Minibinder variants against MJ0319

The target is the uncharacterized protein MJ0319 from Methanocaldococcus jannaschii.

Target sequence: MNGIRRIVLDILKPHEPKITDMALKLTSLSNIDGVNITVYEIDKETENVKVTIEGNNLDFDEIQEIIESLGGTIHSIDEVVAGKKIIEEVRTPQDRH

Starting binder sequence: MSESERYRDDYFTIERPRRELFRAIIDLIDKILAENPDAAVTVKYKDGGRENVMLVYDGDRPDGFSKIYRIKVPPGDDQ

The predicted pose of the binder on its target:
Amino acid sequence: MNGIRRIVLDILKPHEPKITDMALKLTSLSNIDGVNITVYEIDKETENVKVTIEGNNLDFDEIQEIIESLGGTIHSIDEVVAGKKIIEEVRTPQDRH
Amino acid sequence: MSESERYRDDYFTIERPRRELFRAIIDLIDKILAENPDAAVTVKYKDGGRENVMLVYDGDRPDGFSKIYRIKVPPGDDQ
Repeated sequence: MNGIRRIVLDILKPHEPKITDMALKLTSLSNIDGVNITVYEIDKETENVKVTIEGNNLDFDEIQEIIESLGGTIHSIDEVVAGKKIIEEVRTPQDRH
Repeated sequence: MSESERYRDDYFTIERPRRELFRAIIDLIDKILAENPDAAVTVKYKDGGRENVMLVYDGDRPDGFSKIYRIKVPPGDDQ
């Protein structure tokens, strides 16, 4: 089946609820095989988190609804992988120091 | 250059409001996969970013390289 298999999101969220609550809510979806959430920036009232979701035929509407229900705002899509193959990111010349 | 060029090889242009942007990206992925069942799609998009791209590997190219499109969005407010 050719569906969405990985979504990587940059999310701005309030400090509450915690990232563990977000992970548990996301993993309640039957099509999700795993969720990783990494906090990479903490501000006075918010946190920026990178959420990686893997599974089969991921439903972005359901994922977005869960994230928004927890007060999160999707700031960017860092990666979406869909289809039969995973395409690796191409390195830029700046990466070769 | 004409308005029909919004679908040129190097660009995908999204006409929908910015609040619908991520949905539009997902819809575009779904359309590509429906039309090209052997394709693989990877999207990198950041609001305000300089390097918003869609990588499409259709599986039928003799050289095996992904096809790269720049994603163009309308200018908009932060609202």

None of these binders has been made or assayed, so every structure and outcome is a prediction.

What does P37Y/D38Y/T42M do to the starting binder, our first baseline? The variant scores below it. In the baseline, binder Pro37 makes a backbone hydrogen bond to target Asn2, Asp38 forms a salt bridge with target Lys84, and Thr42 rests against target Glu79. The variant cannot be placed reliably on the target, so the fate of those contacts is unclear.

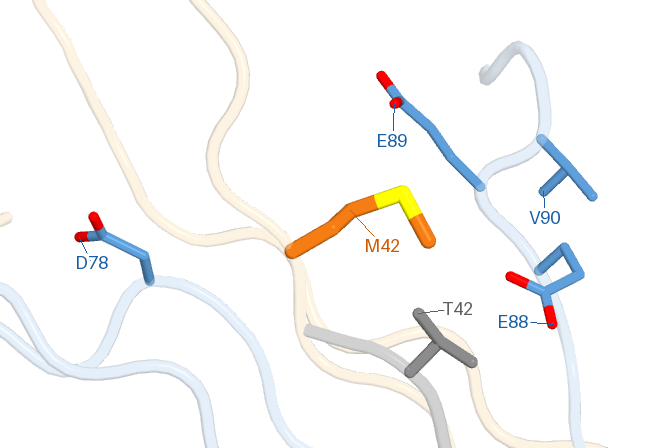
T42M, with the old binder laid onto the new pose, shows the old side chain in gray, the new in orange, and target Asp78, Glu88, Glu89 and Val90 in blue. Dashes in these pictures mark polar contacts in a single prediction; only those that persist from model to model count as bonds in the text.

How does I26W/P37N/A40W fare? It also scores below the baseline. Binder Ile26 originally sits against target Ile4 and Phe60, and binder Ala40 against target Lys85 and Ile87. Two tryptophans may be too bulky for these spots, but the new pose is too uncertain to tell.

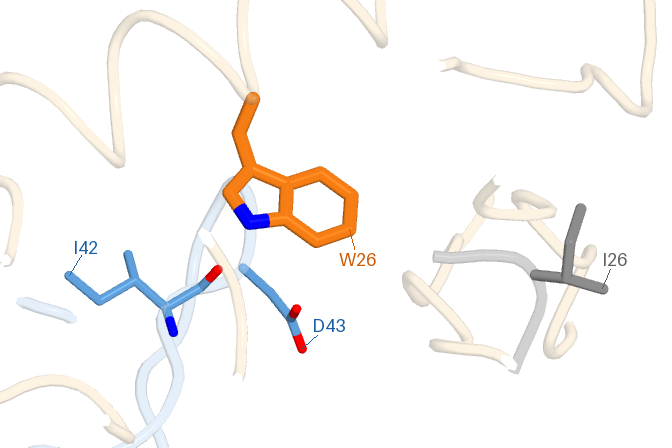
I26W is shown with target Ile42 and Asp43, the old binder overlaid on the new pose.

What about F22W/A39V/A40Q? This variant scores about level with the baseline. On the binder's helix, Phe22 contacts target Phe60, Ile74, Ser76 and Ile77; tryptophan keeps Phe60 and Ile77 and adds a hydrogen bond to target Gln64. Binder Gln40 hydrogen-bonds to the backbone of target Ile87, while position 39 stays peripheral. The pose shifts, and binder Leu33 and Tyr57 lose their packing. Gains and losses may cancel, and the baseline stays.

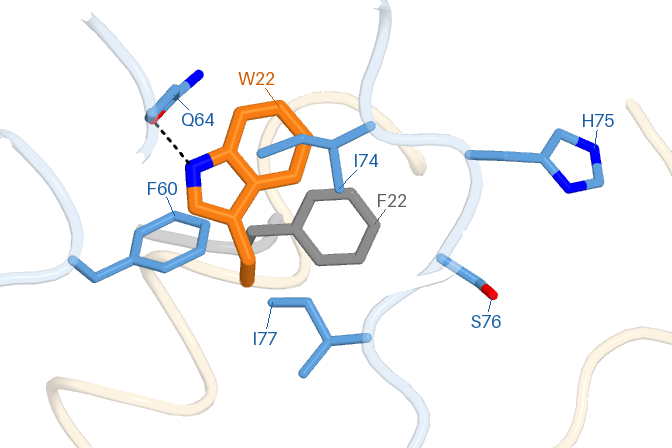
F22W is shown with target Phe60, Gln64 and Ile74 through Ile77.

Where does F22D/A40E/K44W land? Below the baseline, with no dependable pose. Binder Lys44 only grazes target Asp78 to begin with, whereas binder Phe22 and Ala40 both have hydrophobic partners. Burying a charge among nonpolar groups is costly, which makes the two acidic replacements plausible causes, though neither is tested alone.

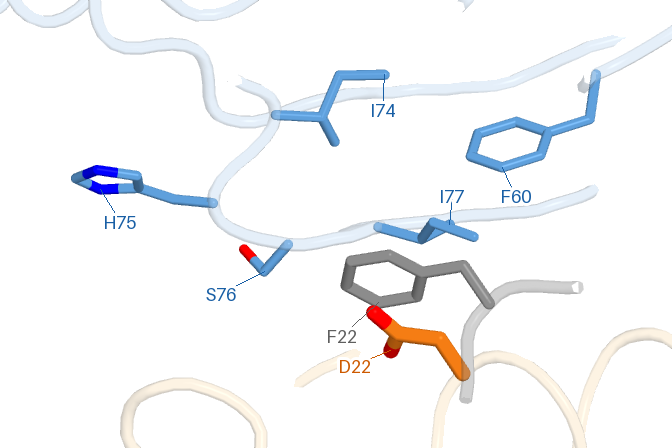
F22D appears beside target Phe60 and Ile74 through Ile77.

What happens with V41E/K46T/Y57L? The score falls below the baseline's. Beforehand, binder Val41 pairs backbone to backbone with target Ala82, Tyr57 leans on target Lys85 and Ile87, and Lys46 hardly reaches the target. Glutamate favors a strand less than valine does and might unsettle the pairing, but the variant's placement is too doubtful to show this.

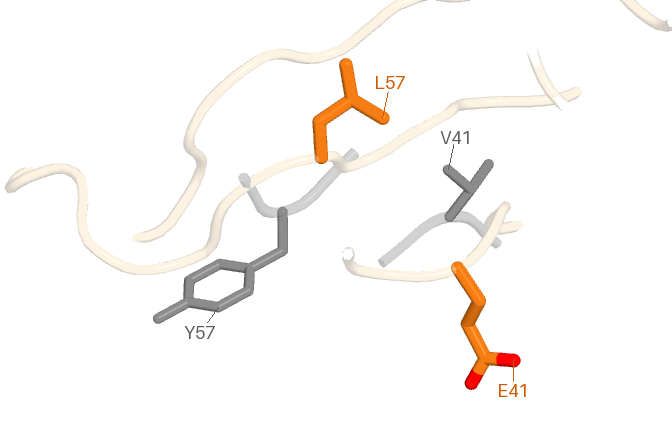
Y57L and V41E are shown with the old binder laid onto the new pose and no target residue near enough to draw.

And R23Y on its own? It scores below the baseline. Arg23, on the binder's helix, forms a salt bridge with target Asp61, which a neutral tyrosine cannot do. This single mutation leaves the binder without a well-defined pose, suggesting that the charge pair helps position the helix.

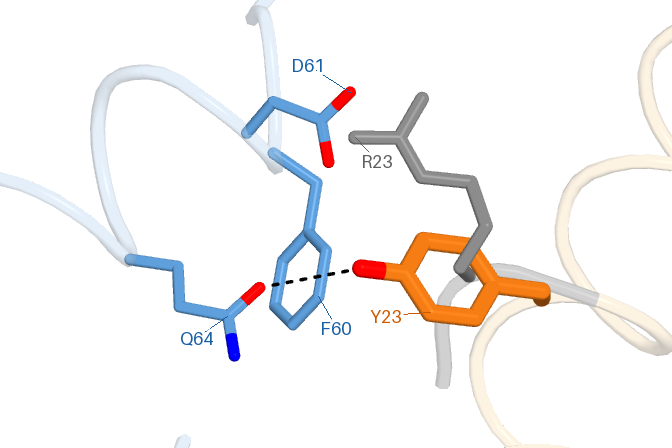
R23Y is drawn with target Phe60, Asp61 and Gln64.

What does D38N do alone? It scores far above the baseline and takes its place. The binder's loop gives up its salt bridge to target Lys84, which Asn38 only brushes. As the pose shifts, binder Ala39 gains a backbone hydrogen bond with that lysine, and binder Val43 and Tyr45 settle against target Val80 and Asp78, respectively. Binder Ala40 and Tyr57 lose packing contacts. A reasonable inference is that the small neutral amide lets the adjoining strand pair more fully with the target, outweighing the lost salt bridge.

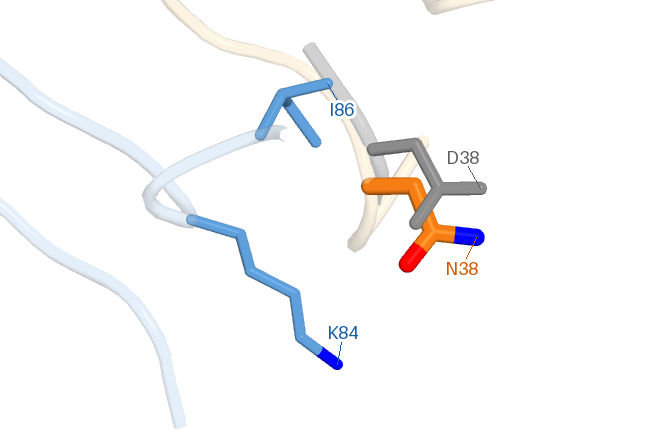
D38N is shown near target Lys84 and Ile86.

How does T42L/Y45G/G59L compare, now that D38N is in place? It scores above the baseline, and all three mutations carry forward. Binder Thr42 only skims target Val80 in this pose, whereas Leu42 lies against target Glu79. Binder Leu59 reaches target Lys85 from a loop position that had no stable contact. Charged side chains have carbon stems that leucine can cover, which may explain the gain. Binder Gly45 keeps the backbone bond to target Asp78 but loses the tyrosine's packing, and binder Ile26 slips off target Ile4.

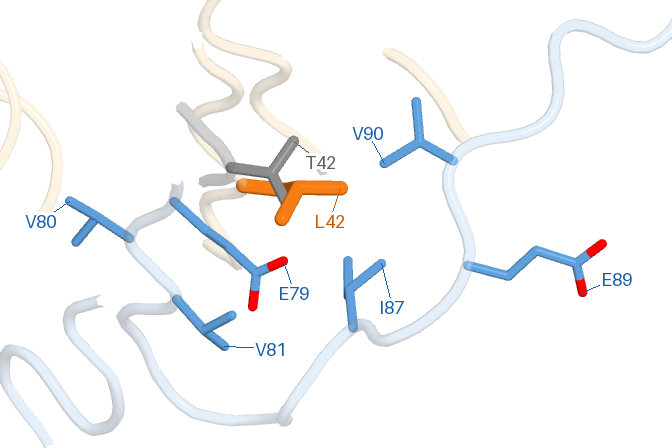
T42L is shown among target Glu79, Val80, Val81, Ile87, Glu89 and Val90.

What comes of I25L/I26F/A39V? The variant scores slightly above the baseline and replaces it. Where binder Ile26 meets only target Phe60, Phe26 also reaches target Ile4, Ile7, Ile77 and Val80. Binder Leu25 turns a glancing touch on target Ile77 into packing, and Val39 keeps the backbone bond to target Lys84. Elsewhere, binder Leu55 now meets target Val90. Fuller coverage of the hydrophobic patch probably helps, but the gain is small and belongs to the three mutations together.

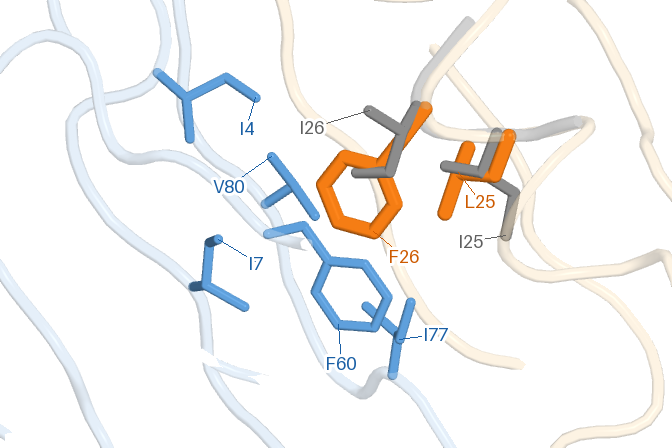
I26F and I25L are drawn with target Ile4, Ile7, Phe60, Ile77 and Val80.

What is the effect of L55Y? It scores below the baseline. Binder Leu55, on a strand, rests on target Val90; tyrosine instead contacts target Glu89 and hydrogen-bonds to it. Some contacts appear elsewhere, but binder Leu25 loses target Ile77 and binder Leu42 loses target Glu79. The new interactions apparently do not repay the disturbed packing.

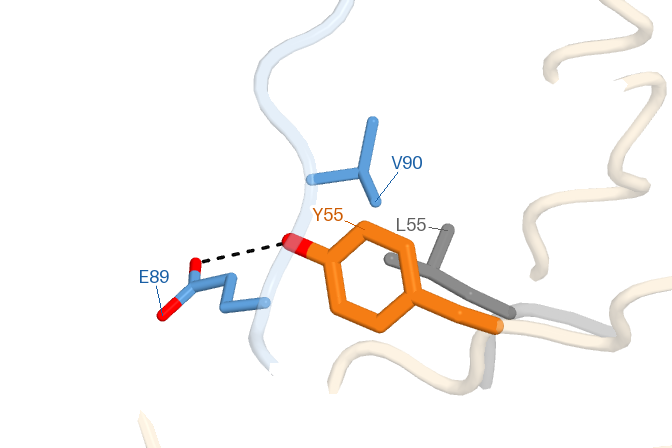
L55Y appears with target Glu89 and Val90.

How does the same tyrosine do within D9I/L55Y/F65L? This combination scores below the baseline too. Binder Tyr55 now touches target Val90 and Thr92, while binder Ile9 makes no lasting contact and Leu65 only skirts the target. Losing Val90 therefore cannot explain both results. Both tyrosine variants separate binder Leu25 from target Ile77, hinting that the larger ring disturbs the fit farther away.

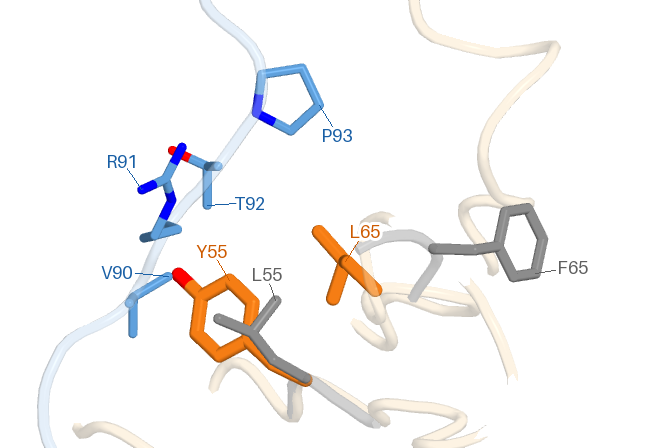
L55Y and F65L are shown with target Val90, Arg91, Thr92 and Pro93.

Where does I29W/P37V/L42I rank? It scores far below the baseline, and its pose is unreliable. In the baseline, binder Ile29 fits against target Ile4 and Val80, Leu42 spans target Glu79 and Val90, and Pro37 makes only slight contact. Tryptophan could crowd the helix face, though the altered loop or the branching of isoleucine could also contribute.

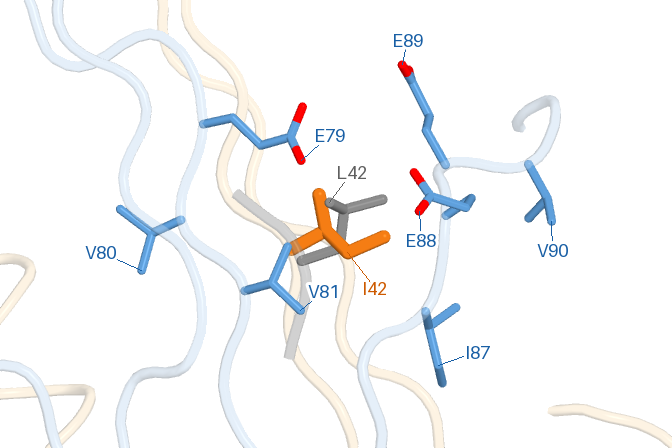
L42I is drawn with target Glu79 through Val81 and Ile87 through Val90.

What does R16V change? The score is essentially the same, and the mutation is not kept. Neither arginine nor valine at this binder position holds a contact with the target. Binder Tyr7 and Tyr11 gain hydrogen bonds to target Arg96 and Gln94, respectively, with no evident benefit.

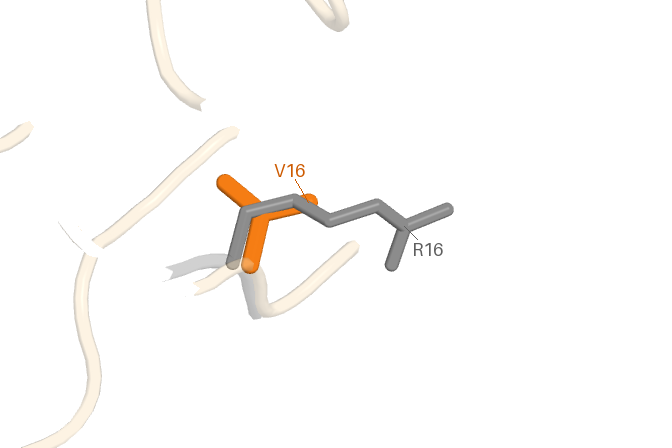
R16V is shown with no target residue close enough to draw.

How about F22L/V41L/V43N? The result is a score below the baseline. Binder positions 41 and 43 keep their backbone bonds, and Leu41 still sits against target Ala82. However, binder Asn43 loses valine's packing against target Val80, and the smaller Leu22 no longer reaches target Ser76. Binder Asn52 and Leu59 also lose contacts. Despite new hydrogen bonds to target Asn2, the reduced side-chain packing seems to cost the design.

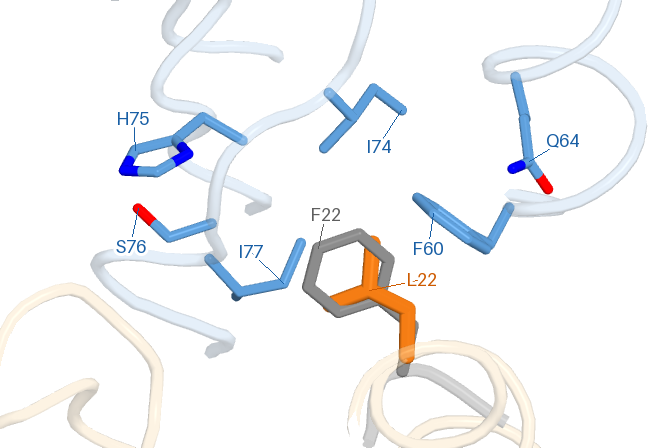
F22L appears with target Phe60, Gln64 and Ile74 through Ile77.

What follows from Y11E/R18K/N52L? It scores below the baseline. Binder position 11 has no stable contact either way, and Lys18 gains a hydrogen bond to the backbone of target His75. Binder Leu52 touches target Ile77 but cannot make asparagine's hydrogen bond to its backbone. Binder Leu25, Ala40 and Val41 each lose a packing contact, and these losses may outweigh gains that include a salt bridge from binder Arg19 to target Glu68.

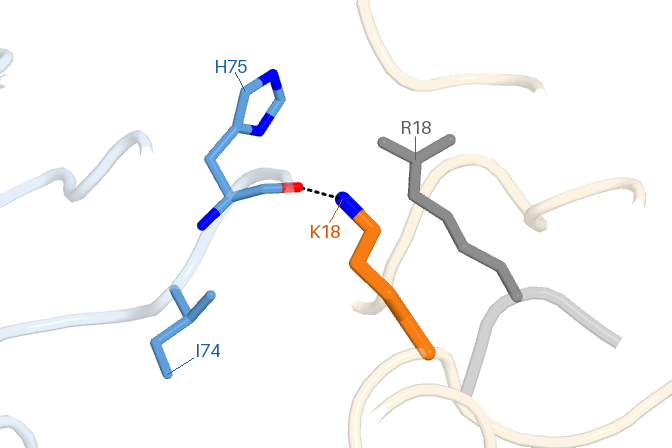
R18K is shown beside target Ile74 and His75.

The best design overall combines D38N, T42L/Y45G/G59L and I25L/I26F/A39V. It scores far above the start, and its interface is predicted with confidence.

Final binder sequence: MSESERYRDDYFTIERPRRELFRALFDLIDKILAENPNVAVLVKGKDGGRENVMLVYDLDRPDGFSKIYRIKVPPGDDQ

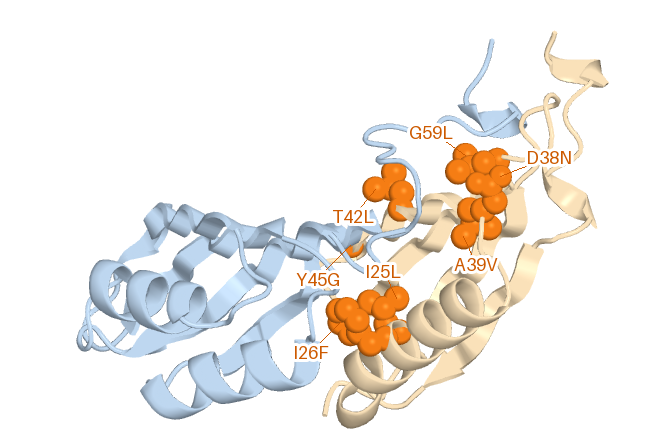
The final complex has the target in pale blue, the binder in pale orange, and side chains that differ from the start as orange spheres.

The predictions favor a binder that pairs a strand with the target and lays a hydrophobic helix face alongside. Binder positions 39, 41, 43 and 45 make backbone bonds to target Lys84, Ala82, Val80 and Asp78, with valines at 41 and 43 adding packing. Just before that strand, asparagine is preferred to aspartate at 38, the only gain traced to a single mutation. On the helix, binder Phe22, Leu25, Phe26 and Ile29 cover the patch around target Ile4, Phe60, Ile77 and Val80. Binder leucines at 42, 55 and 59 extend the interface to target Glu79, Val90 and Lys85, and binder Asn52 supplies a hydrogen bond to the target's backbone.

The predictions disfavor tyrosine in place of binder Arg23 or Leu55. Less certainly, since the mutations come in groups, they argue against acidic residues at 22, 40 and 41, tryptophan at 26 or 29, and asparagine at 43. An added hydrogen bond or salt bridge offers little predicted benefit when it comes at the expense of the existing packing.